Antibody Fv variants against a BrnT family toxin

The target was a bacterial BrnT family toxin: MVYTKNKSFSFEWDNLKSEKNLKKHGVSFELAMTVFDDPWAWITTDEKHSTVTEVREWIVGLSDNGVLVVVFTKRLHGKVYRIISARAASRRERRIYEDFKKLSF

The starting Fv, numbered sequentially along each chain, was: VH: QVQLVQSGAEVKKPGSSVKVSCKASGYTFTVGFIHWVRQAPGQGLEWIGVIDIKRILLAYNQKFKGRATITADKSTSTAYMELSSLRSEDTAVYYCARSSSRSSDDGGFFDVWGQGTLVTVSS VL: QIQLTQSPSSLSASVGDRVTITCSASSSNVDIYWYQQKPGKAPKAWIYKTSNLMSGVPSRFSGSGSGTDYTLTISSLQPEDFATYYCQQNKYPPTTFGGGTKVEIK

Predicted complex (target, then binder):
Amino acid sequence: MVYTKNKSFSFEWDNLKSEKNLKKHGVSFELAMTVFDDPWAWITTDEKHSTVTEVREWIVGLSDNGVLVVVFTKRLHGKVYRIISARAASRRERRIYEDFKKLSF
Amino acid sequence: QVQLVQSGAEVKKPGSSVKVSCKASGYTFTVGFIHWVRQAPGQGLEWIGVIDIKRILLAYNQKFKGRATITADKSTSTAYMELSSLRSEDTAVYYCARSSSRSSDDGGFFDVWGQGTLVTVSS
Amino acid sequence: QIQLTQSPSSLSASVGDRVTITCSASSSNVDIYWYQQKPGKAPKAWIYKTSNLMSGVPSRFSGSGSGTDYTLTISSLQPEDFATYYCQQNKYPPTTFGGGTKVEIK
Repeated sequence: MVYTKNKSFSFEWDNLKSEKNLKKHGVSFELAMTVFDDPWAWITTDEKHSTVTEVREWIVGLSDNGVLVVVFTKRLHGKVYRIISARAASRRERRIYEDFKKLSF
Repeated sequence: QVQLVQSGAEVKKPGSSVKVSCKASGYTFTVGFIHWVRQAPGQGLEWIGVIDIKRILLAYNQKFKGRATITADKSTSTAYMELSSLRSEDTAVYYCARSSSRSSDDGGFFDVWGQGTLVTVSS
Repeated sequence: QIQLTQSPSSLSASVGDRVTITCSASSSNVDIYWYQQKPGKAPKAWIYKTSNLMSGVPSRFSGSGSGTDYTLTISSLQPEDFATYYCQQNKYPPTTFGGGTKVEIK
């Protein structure tokens, strides 16, 4: 499934994984992609789950419904973002999000 | 002497990528932030994104999400910015600049700039 | 995103003139920073948080403002002051710059 929400890149995901993620975490991938519009969001590499051929990243930011952690990978030289999983941010992750907002800008 | 030294000028074709380096010296690289800013010929300044070197946390201008990738190598005190899918309008001088935490008196200010790297995108 | 509008875009002035450059923000409660840039050179940090001069900046420079309206003033223009001046807000992402004010010799 491919979605385009802004002019620089589009989203894709596996529909079965999206359904499982919604059941497990209460977060749809449609909601998850709204995190990428948060100008306060931070991104980091998920070194534990990255491979030589697939770098996985976290984005943590405010969605249309709360602060989420979204795991994704870039494809087609960054023209496509593939959403792998999404969940509500923990208290620690929310604290890092708020601290980053205050310290980076 | 606090210094940011950038890689040399590049000539690129549309659709290719460029990776610009920014080597820091004269301060503790993990203390602070590296920003990337570009300036098209005869134009103003446009912010691309920032990296918190200590935690490797990144933020991007929405305009460059999907095309820009900012990284750092702590062992060499070097930050990098890669811009993919280049177009003629990406022709600009690309700068790296340092800032400190906003908790300091001059925090958020880009107090040290690299010399700039001219990237020319032409068919 | 916060837009910064600098005025004028360019000006011609003589040595000794008093020069005022304005920066208007599209929203209040910003922190305004100023940079000086000479042709072929990187911008230099000049004034931080509205009115604080960087070390080495001559006292003929001053900054002021609040809300949405900010100024950089040169009380008596000198030959080395001919440059382009940029304002910046760095409180709300993305950090943004004004379009610049080029100060030229009359």

All structures here, and every gain, loss or tie, were computed rather than measured.

The first candidate combined heavy L57I and light P93W. Heavy L57, in CDR-H2, lay against target W42, T44 and F100, while light P93, in CDR-L3, rested on target P39, W40 and F105. The predicted effect on binding was strongly unfavorable, and the starting design remained the incumbent. The complex could not be modelled reliably. Branching near the backbone or the bulk of an indole may have spoiled either hydrophobic contact.

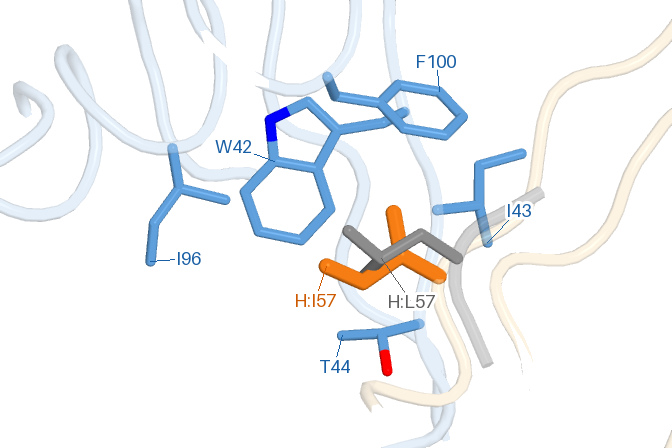
Heavy L57I, with the old side chain gray, the new one orange, and target W42, I43, T44, I96 and F100 blue. Here and below, any dashes link polar atoms that lie close in one sampled model; the text counts only contacts that most of the models share.

Heavy L57F changed the same leucine, together with heavy S101V at a CDR-H3 serine that only grazed target L103. For predicted binding, the pair was very harmful. No dependable pose emerged. A rigid ring might crowd target W42 and F100, though the valine's share could not be separated.

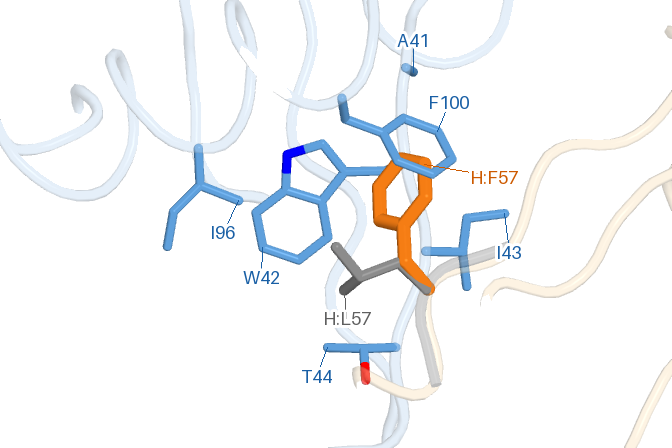
Heavy L57F laid onto the incumbent's pose, near target W42, T44 and F100.

Heavy R55T came alone, replacing a CDR-H2 arginine that brushed target T44, I96 and F100. When it was introduced, predicted binding declined sharply. The placement of the Fv became uncertain. Such faint contacts did not explain the loss, but the arginine may have supplied useful charge or supported the loop's shape.

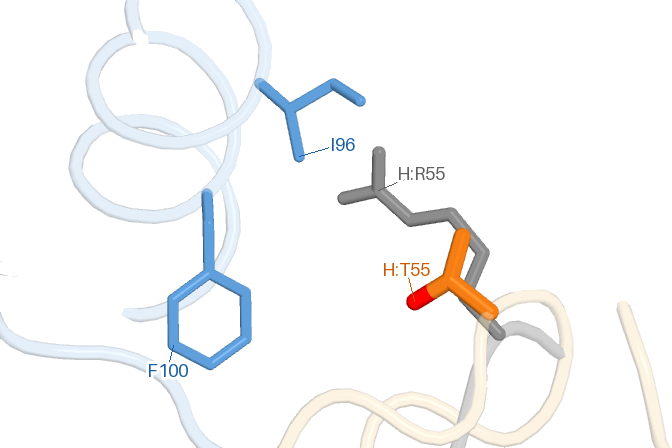
Heavy R55T beside target I96 and F100.

Heavy D52V and heavy R102V replaced two charged residues, the aspartate just reaching target F100 and the arginine just reaching target L103. Relative to the incumbent, they made the modelled interaction much weaker. There was no trustworthy pose to inspect. Proximity to a hydrophobic target residue was apparently not enough for both sites to accept valine.

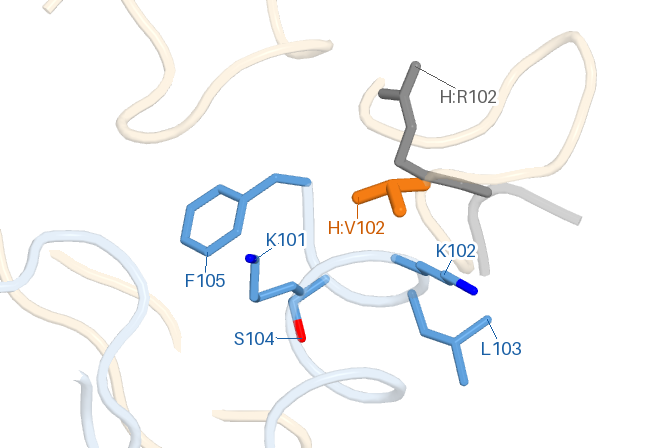
Heavy R102V superposed on the incumbent's pose, with target K101 through F105.

The next candidate paired heavy S101Y with light N90M, at residues in marginal contact with target L103 and F105, respectively. It was predicted to be about as good a binder as the incumbent and was not carried forward. The tyrosine found no persistent partner, and the methionine only skimmed target S104. Neither larger side chain seemed to add useful packing.

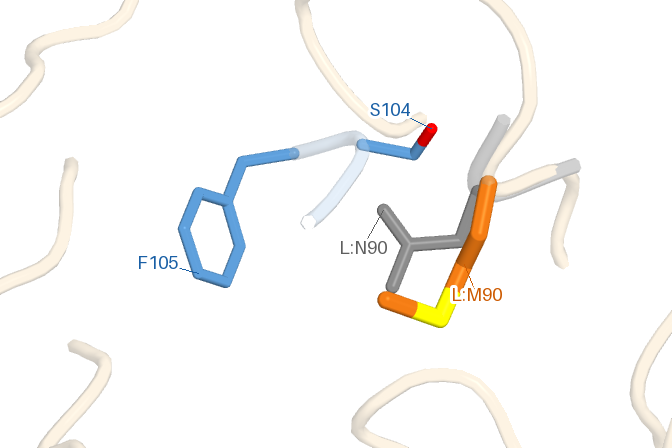
Light N90M with target S104 and F105.

Heavy R55F and light P93Y put aromatic rings in place of the arginine near target I96 and F100 and the proline on target P39, W40 and F105. This candidate was dropped, with far worse predicted binding. Its pose was unresolved. Losing the arginine could have sufficed, given the threonine result, so little could be inferred about the tyrosine.

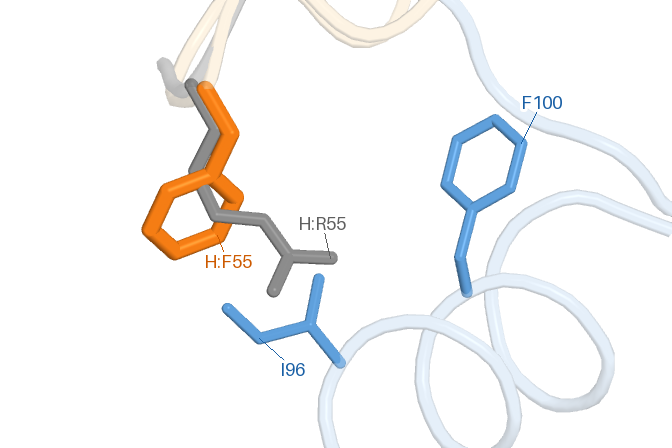
Heavy R55F laid onto the incumbent's pose, beside target I96 and F100.

Heavy S101K placed a positive charge at the serine bordering target L103, while light P93M replaced the proline against target P39, W40 and F105. The computed effect on binding was unfavorable. No reliable contacts could be read. Since heavy position 101 had appeared to tolerate tyrosine, suspicion fell more on the loss of proline, although lysine could have carried its own cost.

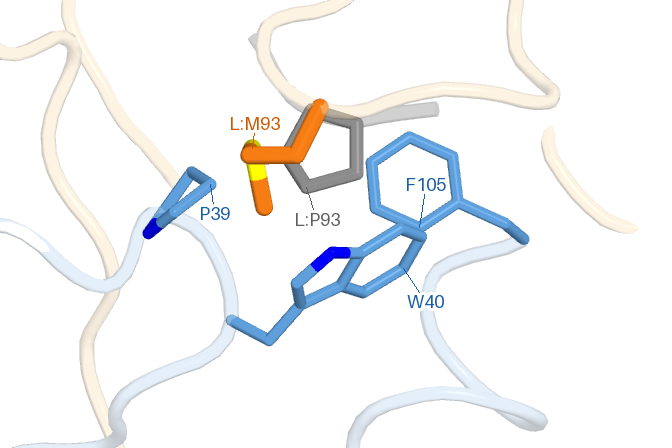
Light P93M with target P39, W40 and F105.

Heavy D52E lengthened the aspartate near target F100, and heavy L58D replaced a leucine that both packed against target I43 and shared a backbone hydrogen bond with it. The combination was predicted to do great harm to binding. It gave no credible pose. A carboxylate would be costly to desolvate against isoleucine, which is a plausible cause, though the glutamate may also have mattered.

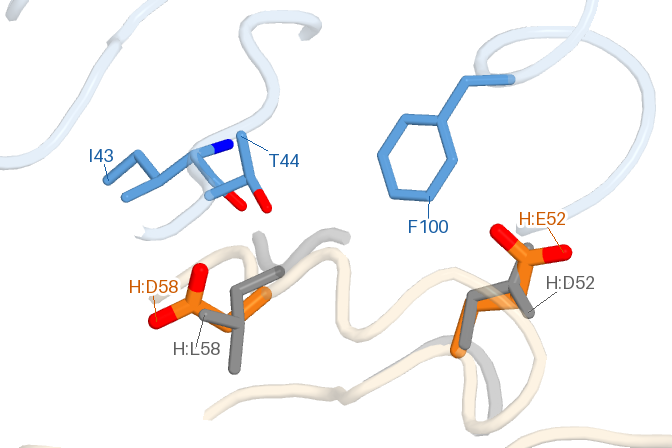
Heavy L58D and D52E superposed on the incumbent's pose, with target I43, T44 and F100.

Heavy R55M, made alone, put a long but neutral side chain at the edge of target T44, I96 and F100. With it, predicted binding fell steeply. Again the Fv could not be placed with confidence. Length and flexibility were seemingly insufficient, which pointed to the arginine's charge or hydrogen bonding, although no contact showed such a role.

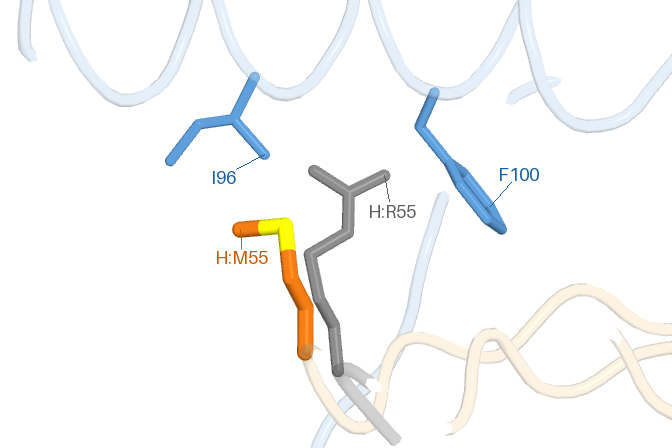
Heavy R55M near target I96 and F100.

Heavy I56L came with heavy G108N. The isoleucine hydrogen-bonded to target T44 through its backbone, whereas the CDR-H3 glycine had no lasting contact. The pair made the predicted interaction stronger, and this candidate became the incumbent. Heavy L56 kept the backbone bond, while heavy N108 hydrogen-bonded to the backbone of target L103 and S104 and lay against F105. An amide is well suited to exposed peptide groups at the end of a chain, so the asparagine was the likelier contributor, but neither substitution was tested alone.

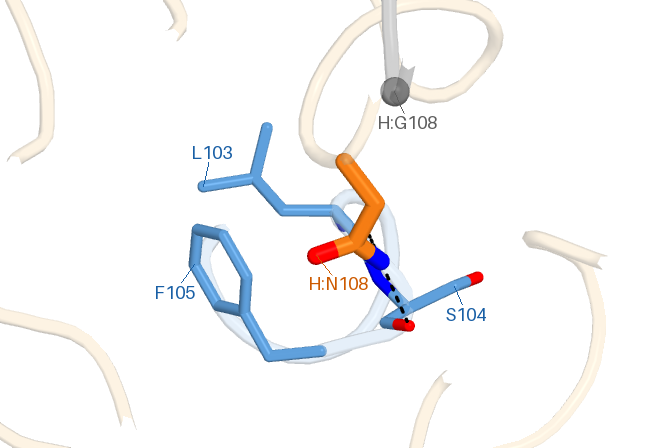
Heavy G108N with target L103, S104 and F105.

On that background, heavy V50T and light T95M altered two neighbors of target F105, the valine packed against it and the threonine touching it lightly. The candidate was predicted to be a far worse binder than the incumbent. Heavy T50 made no stable contact, light M95 only grazed target S104, and heavy H35 and W47 both lost their packing on target F105. Light Y92 gained a contact with target W40. Added polarity, added bulk or both probably disrupted the pocket around the terminal phenylalanine.

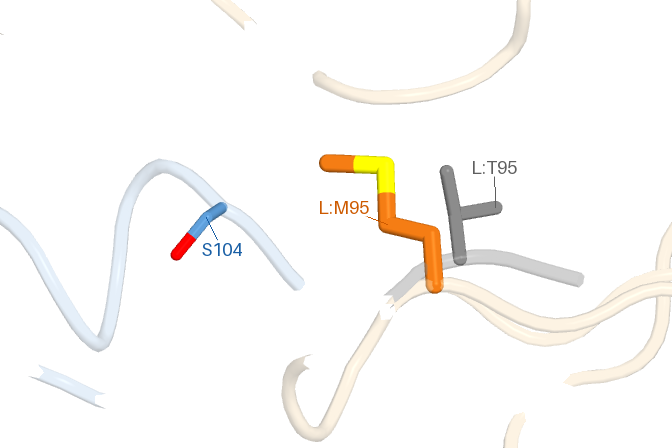
Light T95M beside target S104.

Heavy R55G removed the side chain bordering target T44, I96 and F100, and heavy S104P replaced a CDR-H3 serine that leaned on target K102. This one was discarded, as its computed binding was much worse. No convincing pose remained. The result matched the other replacements of the arginine, though proline could also have distorted CDR-H3.

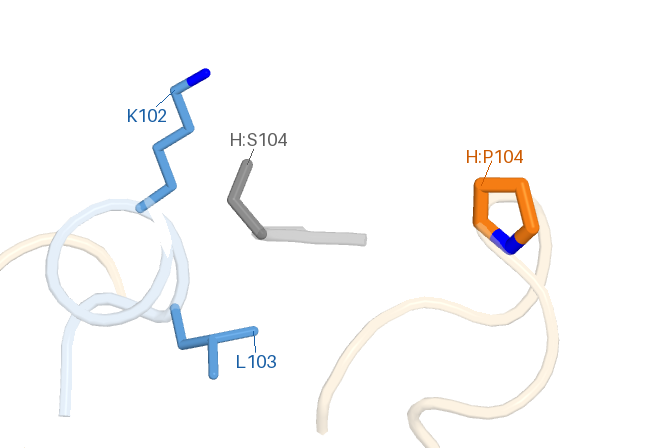
Heavy S104P laid onto the incumbent's pose, with target K102 and L103.

Heavy L58I was a single substitution at the leucine that met target I43 through both packing and a backbone hydrogen bond. Its predicted effect on binding was favorable, and it joined heavy I56L and G108N in the incumbent. The backbone bond persisted but the packing contact disappeared, so the contacts did not explain the gain. Beta-branched residues favor extended backbones, and isoleucine may have steadied the pairing with the target strand.

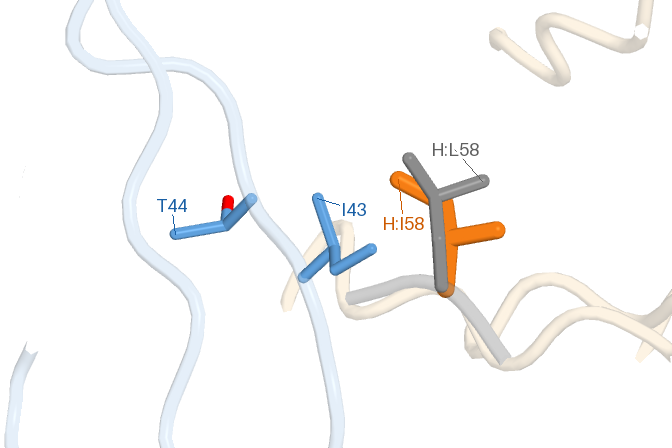
Heavy L58I alongside target I43 and T44.

Heavy I58L then restored leucine opposite target I43, in company with light P93M at the proline on target P39, W40 and F105. For modelled binding this was very harmful. The leucine regained its packing, and light M93 contacted target W40 and L103, with a backbone hydrogen bond to W40. However, it no longer met target P39 or F105. Heavy V50 also lost target F105, heavy K65 lost target F9, and heavy S84 lost its bond to the backbone of target H77. The reversal presumably cost something, and the scattered losses suggested that methionine shifted the whole Fv.

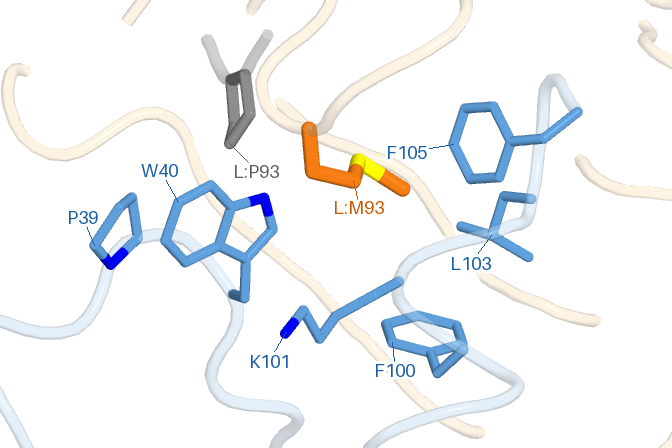
Light P93M among target P39, W40, L103 and F105.

Heavy A59I enlarged an alanine that sat on target F100, and light P93I offered a branched side chain to the proline's partners, target P39, W40 and F105. With both introduced, predicted binding declined, and the incumbent stayed. Light I93 kept those partners, heavy I59 added target W42, and heavy D52 now packed against target F100. Yet light T95 lost a backbone hydrogen bond that it made with target F105 in the incumbent. The extra bulk may have nudged the target's terminus out of position.

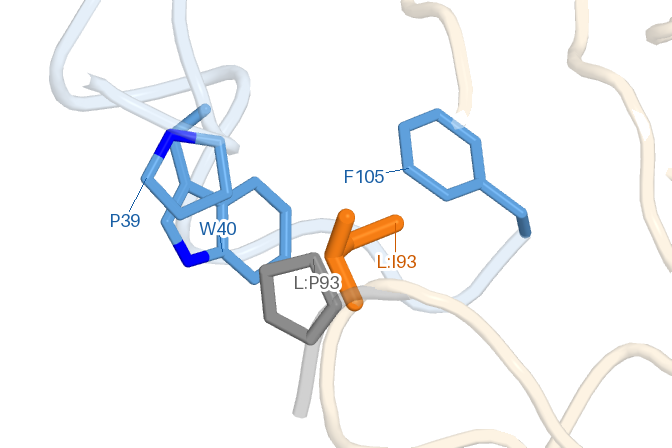
Light P93I with target P39, W40 and F105.

Heavy V31S in CDR-H1 and heavy D105K in CDR-H3 changed two residues with no consistent target contact. They made the computed interaction stronger, and both were carried into the incumbent. Neither new side chain engaged the target steadily, leaving the gain unexplained by contacts. A more polar surface, altered loop preferences or longer-range electrostatics could have contributed, and the two substitutions could not be told apart.

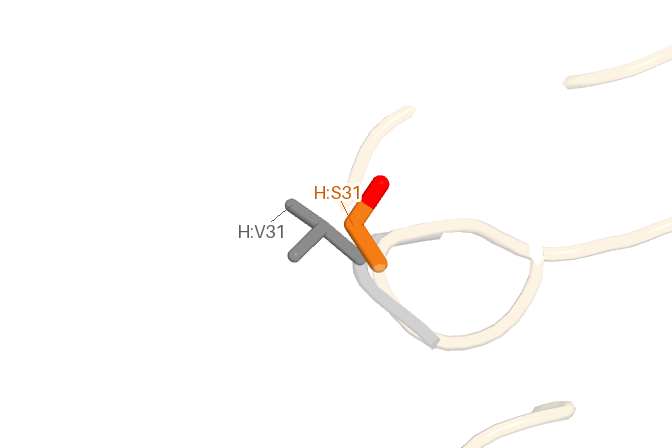
Heavy V31S, with no target residue close enough to be drawn.

Heavy H35Y enlarged a histidine packed against target F105, while light P93G removed the ring then resting on target P39 and W40. The candidate was expected to bind worse than the incumbent and was set aside. Heavy Y35 traded its packing for a hydrogen bond to the backbone of target S104, and light G93 only brushed target W40 and F105. Heavy F33 gained contacts with target F100 and S104, and heavy D52 with target F100, but heavy V50 and light T95 lost their hold on target F105. A crowded pocket or a looser CDR-L3 could have accounted for this.

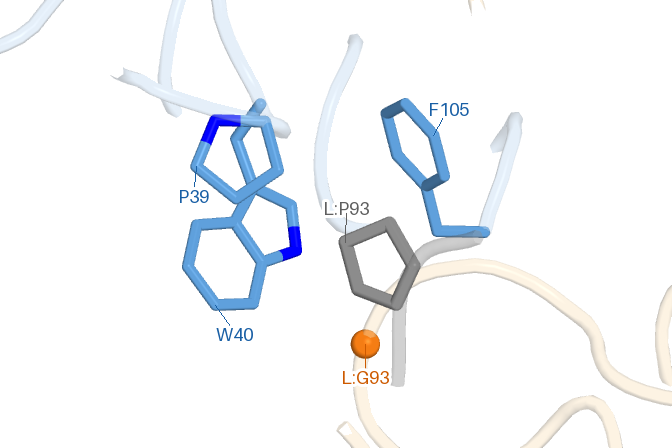
Light P93G near target P39, W40 and F105.

Heavy N108L was combined with light P93I. In the incumbent, the asparagine bonded to the backbone of target L103 and packed against F105, and the proline lay on target P39 and W40. The candidate was rejected, with far worse predicted binding. Heavy L108 kept the packing but could not make the hydrogen bond, and light I93 met target W40 and F105 but not P39. Heavy V50 and light T95 again lost their contacts with target F105. Hydrophobic bulk seemed a poor replacement for the amide and the ring, though their separate costs were unknown.

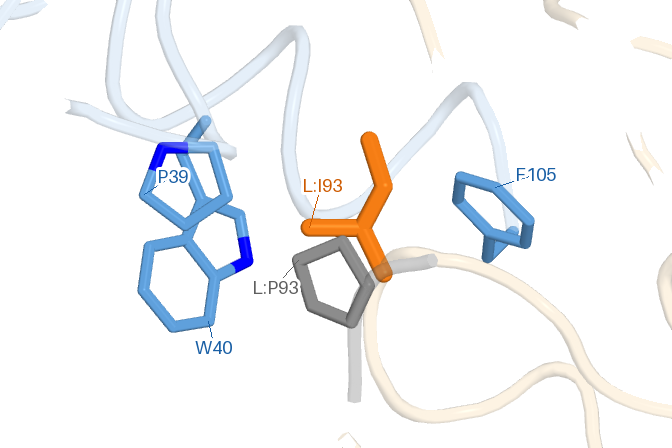
Light P93I beside target P39, W40 and F105.

The best design overall carried heavy V31S, I56L, L58I, D105K and G108N with an unchanged light chain. It ranked far above the start in predicted binding, and its interface was modelled with confidence. Its sequence was: VH: QVQLVQSGAEVKKPGSSVKVSCKASGYTFTSGFIHWVRQAPGQGLEWIGVIDIKRLLIAYNQKFKGRATITADKSTSTAYMELSSLRSEDTAVYYCARSSSRSSKDGNFFDVWGQGTLVTVSS VL: QIQLTQSPSSLSASVGDRVTITCSASSSNVDIYWYQQKPGKAPKAWIYKTSNLMSGVPSRFSGSGSGTDYTLTISSLQPEDFATYYCQQNKYPPTTFGGGTKVEIK

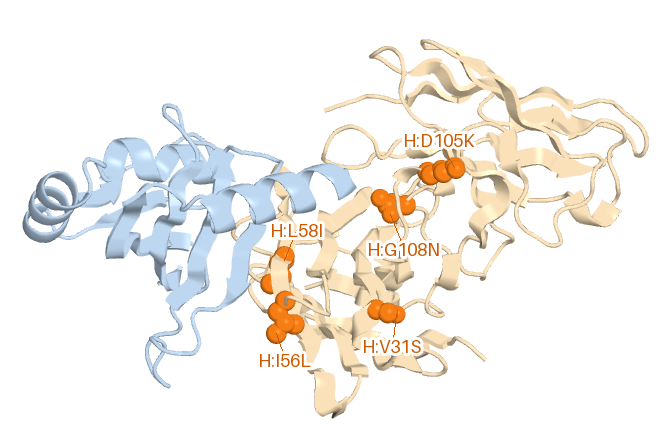
The whole final complex, with the target pale blue, the binder pale orange and the side chains that differ from the start as orange spheres.

The predictions favored a binder that held both the target strand from W42 to T44 and the target's C-terminal end. Along the strand, heavy L56 and I58 supplied backbone hydrogen bonds, with isoleucine preferred to leucine at heavy 58, while heavy L57 and the small heavy A59 covered target F100 on the nearby helix. Heavy framework residues Y60, Q62, K65, G66 and T69 extended the interface across target I43, F36, F9, Y81 and K74. At the terminus, the models favored enclosing target F105 with heavy F33, H35, W47 and V50, pairing its backbone with light T95, and offering an amide at heavy 108 to the backbone of target L103. Serine at heavy 31 and lysine at heavy 105 were favored as a pair, without steady contact.

The predictions also favored keeping arginine at heavy 55, however slight its contacts, and proline at light 93 against target P39 and W40. Every candidate lacking that proline fared worse, although each carried a second substitution. With the same caveat, they argued against replacing heavy D52 or L57, putting a charge at heavy 58, or adding bulk or polarity at heavy 35, heavy 50 and light 95. New contacts elsewhere never made up for a loosened predicted grip on target F105.